Engineer: How does a nanobody grip a surface where aromatic and aliphatic side chains lie among charges and exposed backbone? It has to cover the greasy parts without stranding polar groups away from water. Our target is a cyanobacterial cytotoxic translational repressor from a toxin-antitoxin stability system.

The target sequence is: MKLEVRYARSFLQDLQNLESAAYEQIYKFVFHEFMQFNQIQDLPELHRISADAIFYRFSVDQYLIGIEVTGHIVKFLRVLPKPDI

The starting nanobody is: EVQVVESGGGLVQPGGSLRLSCAASGFTFDEYILPMAWYRQAPGNQHERVAIIILDIVIRYRDSVKGRFTISRDNAKNTGYLQMNSLKSEDTAVYYCATGVRRGGSAGDTKDYWGQGTQVTVSS

Co-folded model of the target and the binder:
């Protein structure tokens, strides 16, 4: 069964606040390219955030995207710039 | 199956106004966040996105229409709108509404659903 997506209001608020070039890049990934993935394990730089394997983060260019995963449902929670390290 | 139908186009003088409607069917807005976008195409040009709305949160416009056009939606009617004010001759184009539907089990749907377009002509 393919992944099903949801979008939190917080994610949409973050998306609205991006500069135009970043907005277009993240929009394209999340609303178009993400549909090519059959499982979250294939997401770039995927990291588990919680011990119960519900919350994860992954990367798109200079941004981190936080998601909540329950079964085959992926809910986009936040999009934040990668920290300067 | 998801369908979208545009309406509200017409002939108008420069400085005039039109309100385009995008009626969508075959899904319910309550369970999904649906991007709704307006595109336009003038003869000899590629489609360009004019405005996009996602829920009541993401609202973005092409720079050339910002301040003149307003995108909105009525989720109860499954209908999006584009209010076009202060129209200029360069706004002449066929206007298209596009939407992506997200329902469980079909992760591949994006902005695959387009209407046939509605003509907007701005001339003296």
């Amino acid at each position: 069964m393919k992944l099903e997506v949801r979008y939190a209001r917080s994610f949409l608020q973050d998306l609205q606040n991006l500069e135009s070039a970043a907005y277009e890049q993240i929009y394209k990934f999340v609303f178009h390219e993400f549909m090519q993935f059959n499982q979250i394990q294939d997401l770039p730089e995927l990291h588990r955030i919680s011990a119960d394997a519900i919350f994860y983060r992954f990367s798109v260019d200079q941004y981190l995207i936080g998601i909540e995963v329950t079964g085959h449902i992926v809910k986009f929670l936040r999009v934040l710039p990668k920290p300067d390290i | 199956e998801v369908q979208v139908v545009e309406s509200g186009g017409g002939l108008v003088q420069p400085g005039g106004s039109l309100r385009l409607s995008c009626a969508a069917s075959g899904f319910t807005f309550d369970e999904y966040i649906l991007p709704m976008a307006w595109y336009r195409q003038a003869p000899g040009n590629q489609h360009e996105r004019v405005a996009i709305i996602i829920l009541d949160i993401v609202i973005r416009y092409r720079d050339s229409v910002k301040g003149r056009f307003t995108i909105s939606r009525d989720n109860a009617k499954n209908t999006g709108y584009l209010q076009m004010n202060s129209l200029k001759s360069e706004d002449t184009a066929v206007y298209y509404c596009a939407t992506g539907v997200r329902r469980g089990g079909s992760a591949g749907d994006t902005k695959d659903y387009w209407g046939q377009g509605t003509q907007v002509t701005v001339s003296s």

Analyst: All structures and binding changes here are computed, and none is confirmed by measurement. Numbering runs sequentially along each chain, with no antibody scheme. Each trial makes replacements in the incumbent, the best binder so far, and is compared with it.

Engineer: In CDR2, Ile54 rests against target Leu12, Tyr27 and Phe31. Does arginine in place of Ile54 weaken binding?

Analyst: Yes, predicted binding is far weaker, and no reliable pose emerges. That hydrophobic patch probably cannot accommodate a charge.

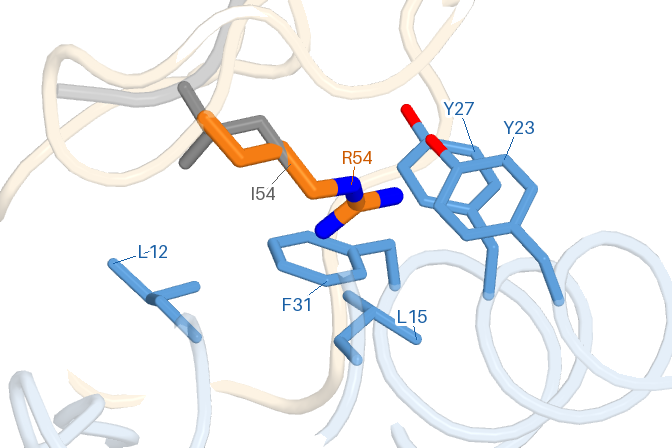
Arginine (orange) in place of Ile54 (gray), overlaid on the earlier pose, with target Leu12, Tyr27 and Phe31 among the residues in blue. The close-ups each come from a single predicted structure, whose polar contacts are dashed; the text follows the consensus of the predictions, so the two can differ.

Engineer: In CDR3, Gly105 grazes target Glu4. Does lysine in place of Gly105 gain or lose affinity?

Analyst: Neither; predicted affinity is about the same. Lysine also only brushes Glu4, forming no salt bridge, so glycine stays.

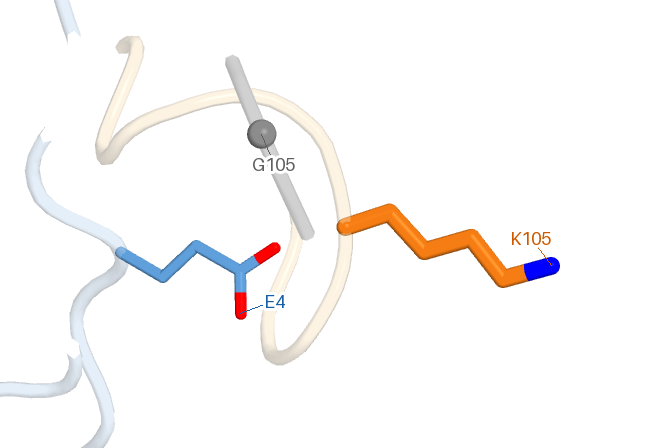
Lysine in place of Gly105 near target Glu4, with the old binder overlaid on the new pose.

Engineer: Gly100 in CDR3 has no steady contact. Is leucine in place of Gly100 tolerated?

Analyst: Yes, and predicted affinity improves, making this the incumbent. Leucine meets target Phe31, probably burying more hydrophobic surface. Binder Arg102 also gains contact with target Tyr7, and binder Asp109 forms a salt bridge with target Lys2.

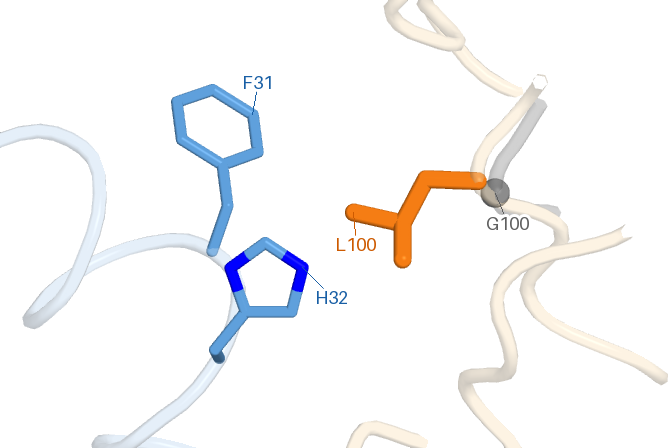
Leucine in place of Gly100, with target Phe31 and His32.

Engineer: Gly108 in CDR3 skims target Leu3 and Met35. Does lysine in place of Gly108 make a weaker binder?

Analyst: No, just a roughly equivalent one in the prediction. Lysine lies against target Asn38 and hydrogen-bonds to it, without evident benefit. The incumbent stands.

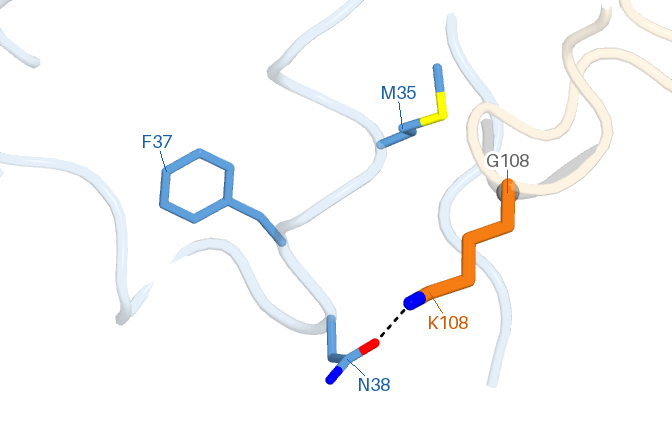
Lysine in place of Gly108, with target Met35, Phe37 and Asn38.

Engineer: Pro35 in CDR1 contacts target Tyr27 and Phe31, and Ser106 in CDR3 contacts target Lys2. With leucine in place of Pro35 and arginine in place of Ser106, is affinity gained or lost?

Analyst: A gain is predicted, and both enter the incumbent. Leucine keeps the same aromatic partners, while arginine only grazes target Leu3 and Glu4. Binder Gly105 gains a backbone hydrogen bond with target Val5, though CDR2 loses some contacts, including the salt bridge from its Asp56 to target Arg9. Better aromatic packing or backbone pairing may be responsible, but neither replacement can be credited alone.

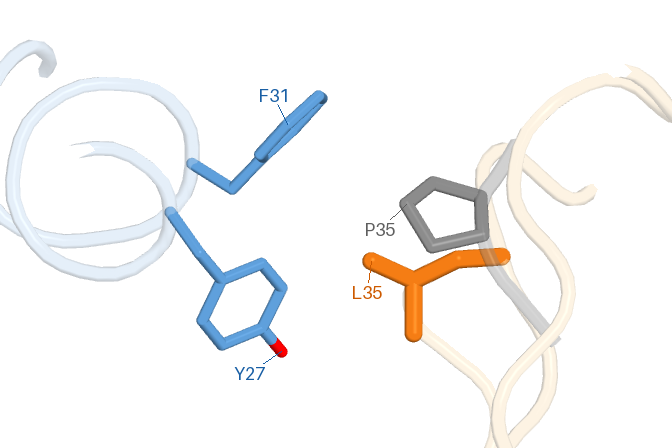
Leucine in place of Pro35, with target Tyr27 and Phe31.

Engineer: Binder Leu100 now leans on target His32. Is aspartate in place of Leu100 tolerated?

Analyst: No, predicted affinity falls sharply, so leucine stays. Aspartate finds no steady partner, and binder Ala107 loses its backbone hydrogen bond with target Leu3. A short, charged side chain probably prefers water to this aromatic surface.

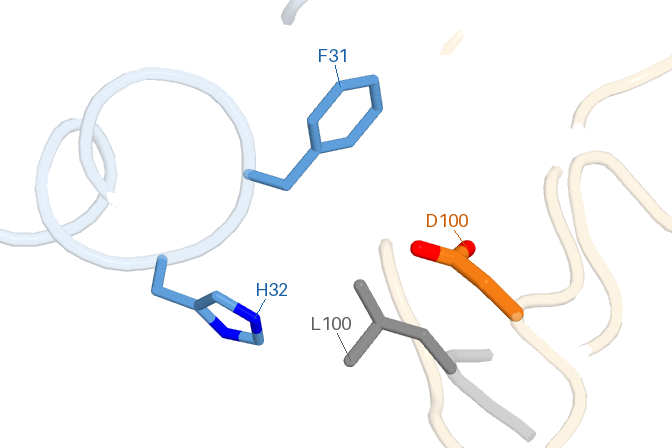
Aspartate in place of Leu100, with target Phe31 and His32.

Engineer: Arg60 in CDR2 hydrogen-bonds to the backbone of target Gln16 and Leu18 and lies against target Tyr23. Does tyrosine in place of Arg60 weaken binding?

Analyst: Yes, greatly, by the prediction. Yet tyrosine keeps those partners and adds a hydrogen bond to the backbone of target Leu15, while contact with Tyr23 passes from binder Val58 to Ile52. The contacts don't explain the loss; perhaps arginine's charge suits backbone carbonyls better.

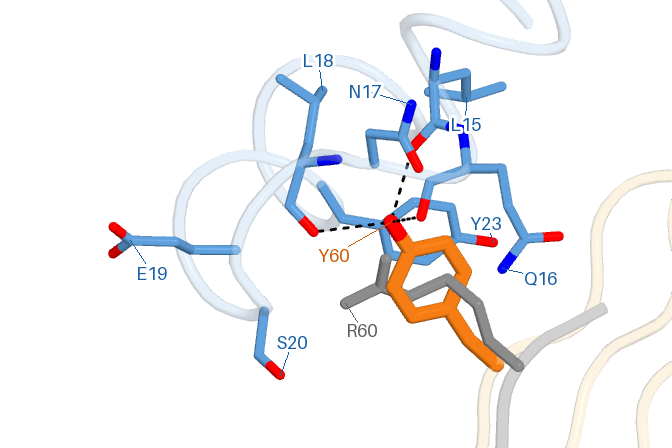
Tyrosine in place of Arg60, with target Leu15, Gln16, Leu18 and Tyr23.

Engineer: The incumbent retains Arg60 with those contacts, and its Ile54 touches target Tyr27 and Phe31. Does phenylalanine in place of Ile54, together with valine in place of Arg60, gain or lose affinity?

Analyst: It loses heavily in the prediction, with no dependable pose. The ring may crowd the patch, and valine cannot make arginine's side-chain hydrogen bonds, but this trial cannot divide the blame.

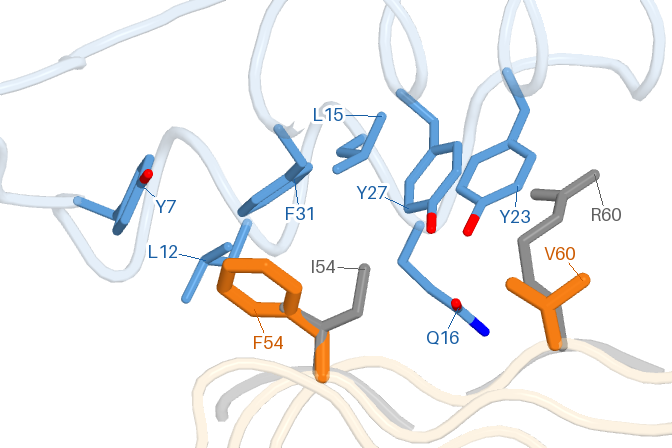
Phenylalanine in place of Ile54 and valine in place of Arg60, overlaid on the earlier pose, with target Gln16, Tyr23, Tyr27 and Phe31.

Engineer: Ile59 in CDR2 hydrogen-bonds through its backbone to target Gln16. Is lysine in place of Ile59 tolerated?

Analyst: Yes, with predicted affinity about unchanged, so the incumbent stays. The bond survives, presumably because it needs no particular side chain, although binder Leu55 and Val58 lose contact with target Leu12 and Tyr23, respectively.

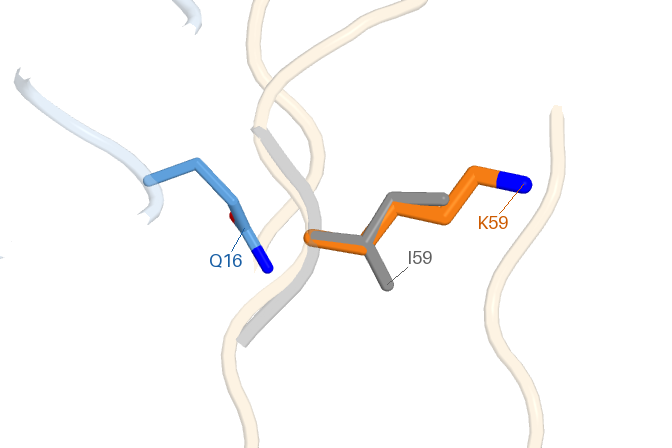
Lysine in place of Ile59, with target Gln16.

Engineer: Gly104 in CDR3 only brushes target Glu4. Does lysine in place of Gly104 make a weaker binder?

Analyst: Yes, a weaker one is predicted. Lysine has no lasting contact, binder Gly105 loses its backbone bond to target Val5, and binder Ala107 shifts from target Met35 to Val5. A side chain here may reshape the loop.

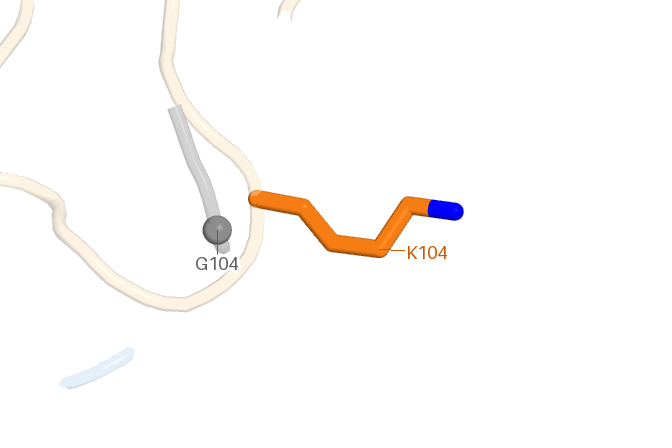
Lysine in place of Gly104, with no target residue close enough to draw.

Engineer: Back to binder Arg60, which holds the target's backbone and Tyr23. Does valine in place of Arg60, alone, gain or lose affinity?

Analyst: It loses predicted affinity. Valine still touches Tyr23, but the hydrogen bonds vanish, a likely cause, and binder Val58 leaves that ring. The drop is smaller than with the paired replacements, suggesting that binder Phe54 does harm of its own there.

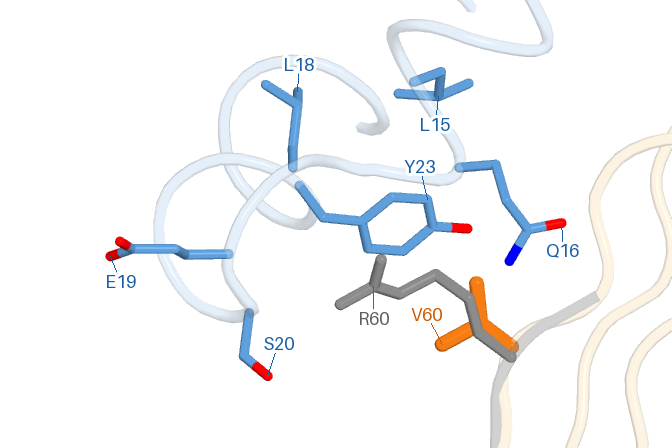
Valine in place of Arg60, with target Gln16, Leu18 and Tyr23.

Engineer: Val58 in CDR2 nestles among target Leu12, Leu15 and Tyr23. Is tryptophan in place of Val58 tolerated?

Analyst: No, the predicted loss is large, and the binder cannot be placed with confidence. The indole is probably too bulky for this space.

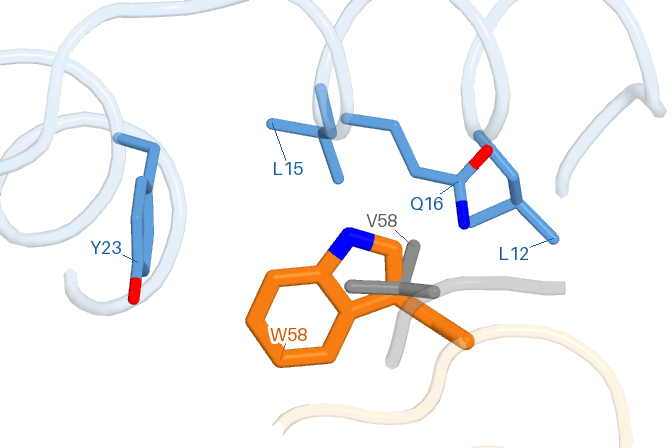
Tryptophan in place of Val58, with target Leu12, Leu15, Gln16 and Tyr23.

Engineer: Arg102 in CDR3 hydrogen-bonds to target Tyr7. Does valine in place of Arg102 weaken binding?

Analyst: Yes, computed binding is far weaker. There is no trustworthy pose to inspect, but valine lacks arginine's reach and hydrogen-bond donors, which may help anchor the loop.

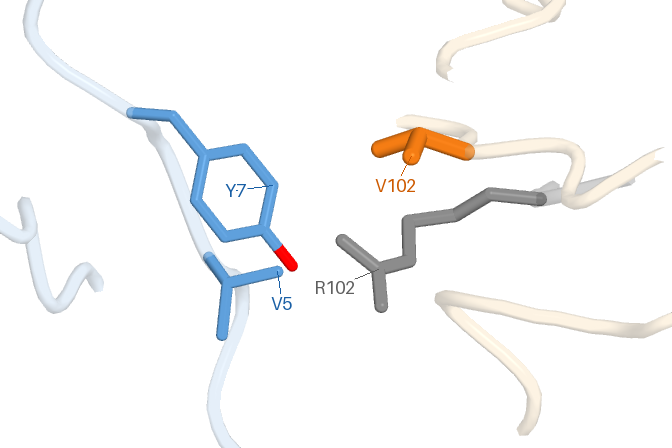
Valine in place of Arg102, with target Val5 and Tyr7.

Engineer: The incumbent still has Gly104, just grazing target Glu4. Does isoleucine in place of Gly104 gain or lose affinity?

Analyst: A loss is predicted. Like lysine, isoleucine finds no steady partner, and the backbone bond to target Val5 disappears. Binder Ala107 and Thr110 also leave target Met35. Such different side chains failing alike suggests that the loop needs glycine's flexibility.

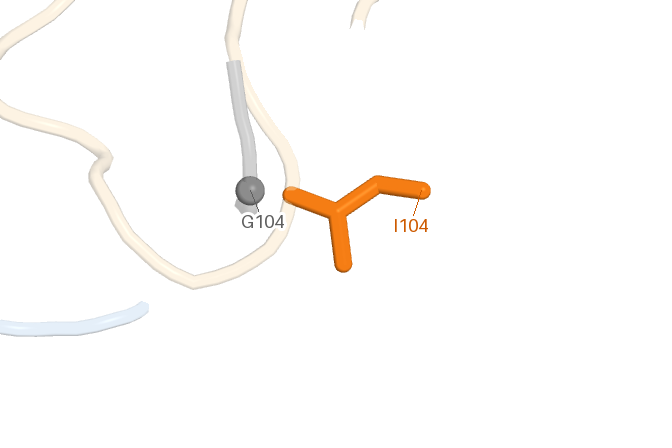
Isoleucine in place of Gly104, with no target residue near enough to show.

Engineer: Binder Ile59 has its backbone bond to target Gln16, and binder Arg106 skims target Leu3 and Glu4. Are histidine in place of Ile59 and aspartate in place of Arg106 tolerated together?

Analyst: No, predicted affinity drops steeply. Histidine keeps the bond and aspartate rests against target Lys2, so the contacts offer little explanation. Aspartate might repel Glu4, but either replacement could be responsible.

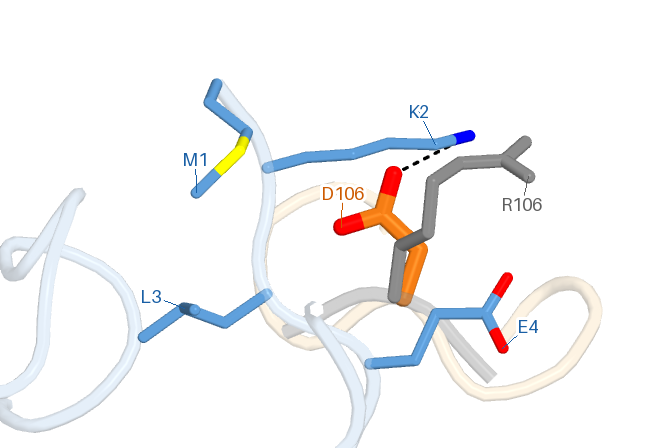
Aspartate in place of Arg106, with target Lys2, Leu3 and Glu4.

Engineer: Does arginine in place of Ile59, that same backbone partner of target Gln16, make a weaker binder?

Analyst: No, it is predicted to be about equivalent, and the incumbent stands. The bond persists, while binder Val58 loses contact with target Tyr23. As with lysine, a long, positive side chain seems acceptable.

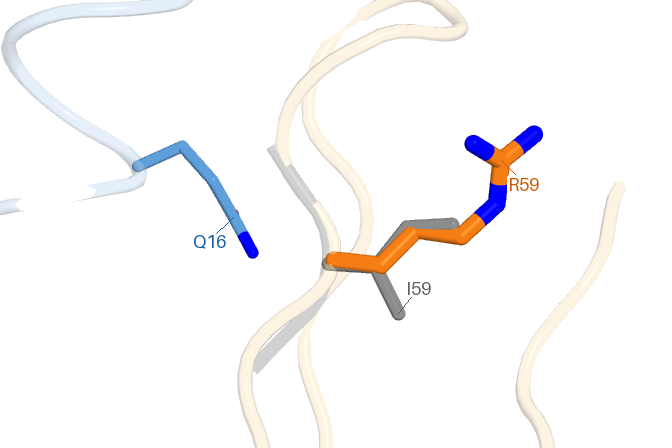
Arginine in place of Ile59, with target Gln16.

Engineer: And with serine in place of Ile59, again at the bond to target Gln16, is affinity gained or lost?

Analyst: Much is lost in the prediction, although the bond remains. Binder Leu55 and Val58 lose the same contacts as with lysine, and binder Leu35 additionally leaves target Phe31. Isoleucine, lysine and arginine all carry substantial hydrocarbon, which may support the binder's local structure as serine cannot.

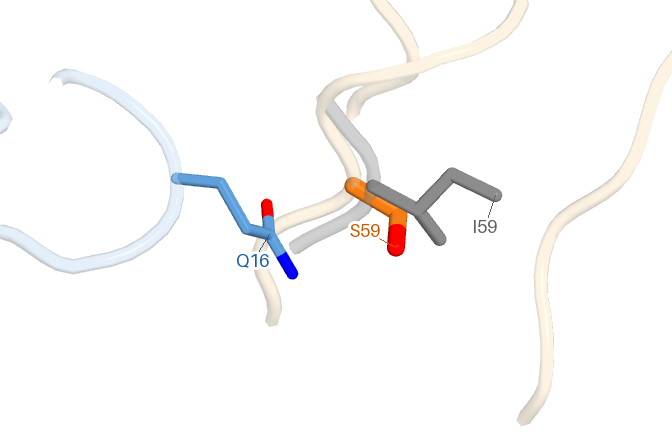
Serine in place of Ile59, with target Gln16.

Engineer: Binder Gly108 now brushes only target Met35. Is lysine in place of Gly108 tolerated in this incumbent?

Analyst: Yes, and predicted affinity improves, so it is carried forward. Lysine hydrogen-bonds to target Asn38 and the backbone of Met35, and lies against target Lys2, although binder Arg106 now sits near Lys2's like charge. This replacement is neutral before binder Leu35 and Arg106 arrive, so that pair may position the loop to make use of it.

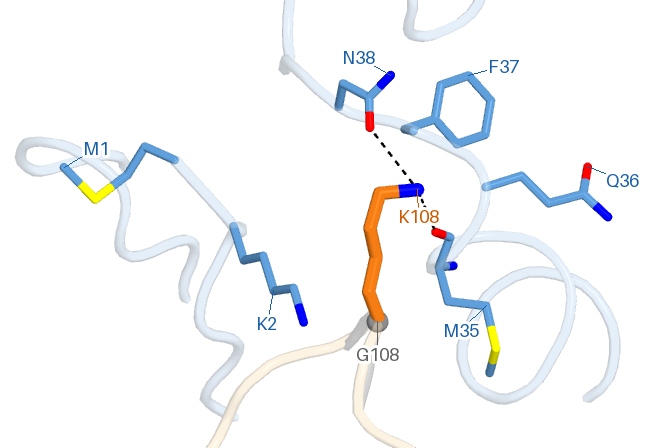
Lysine in place of Gly108, with target Lys2, Met35 and Asn38.

Engineer: Which design is best overall?

Analyst: The one carrying Leu35, Leu100, Arg106 and Lys108. It is predicted to bind far better than the start, with a confidently modelled interface.

Its sequence is: EVQVVESGGGLVQPGGSLRLSCAASGFTFDEYILLMAWYRQAPGNQHERVAIIILDIVIRYRDSVKGRFTISRDNAKNTGYLQMNSLKSEDTAVYYCATLVRRGGRAKDTKDYWGQGTQVTVSS

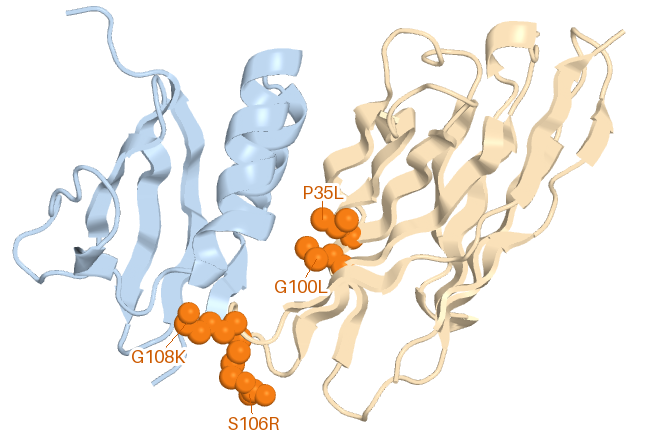
The final complex, with the target pale blue, the binder pale orange and side chains that differ from the start as orange spheres.

Engineer: What does this target want from a binder?

Analyst: The predictions favor moderately sized aliphatic side chains over the target's helical patch around Leu12, Tyr23, Tyr27, Phe31 and His32, supplied by binder Leu35, Ile54, Val58 and Leu100. Around these, they favor binder Arg60 bonding to the target's backbone and Arg102 bonding to target Tyr7. Salt bridges from binder Arg49 and Asp109 to target Glu24 and Lys2, respectively, are modelled but untested by replacement.

In CDR3, they favor a loop whose Gly105 and Ala107 pair with the backbone of target Val5 and Leu3, with glycine kept at binder position 104. Binder Lys108 helps once Leu35 and Arg106 are present. Binder position 59 accepts isoleucine, lysine or arginine.

On the binder, the predictions argue against arginine at 54, aspartate at 100, bulky rings at 58 and probably 54, serine at 59, and giving up Arg60 or Arg102, even when a substitute appears to add contacts.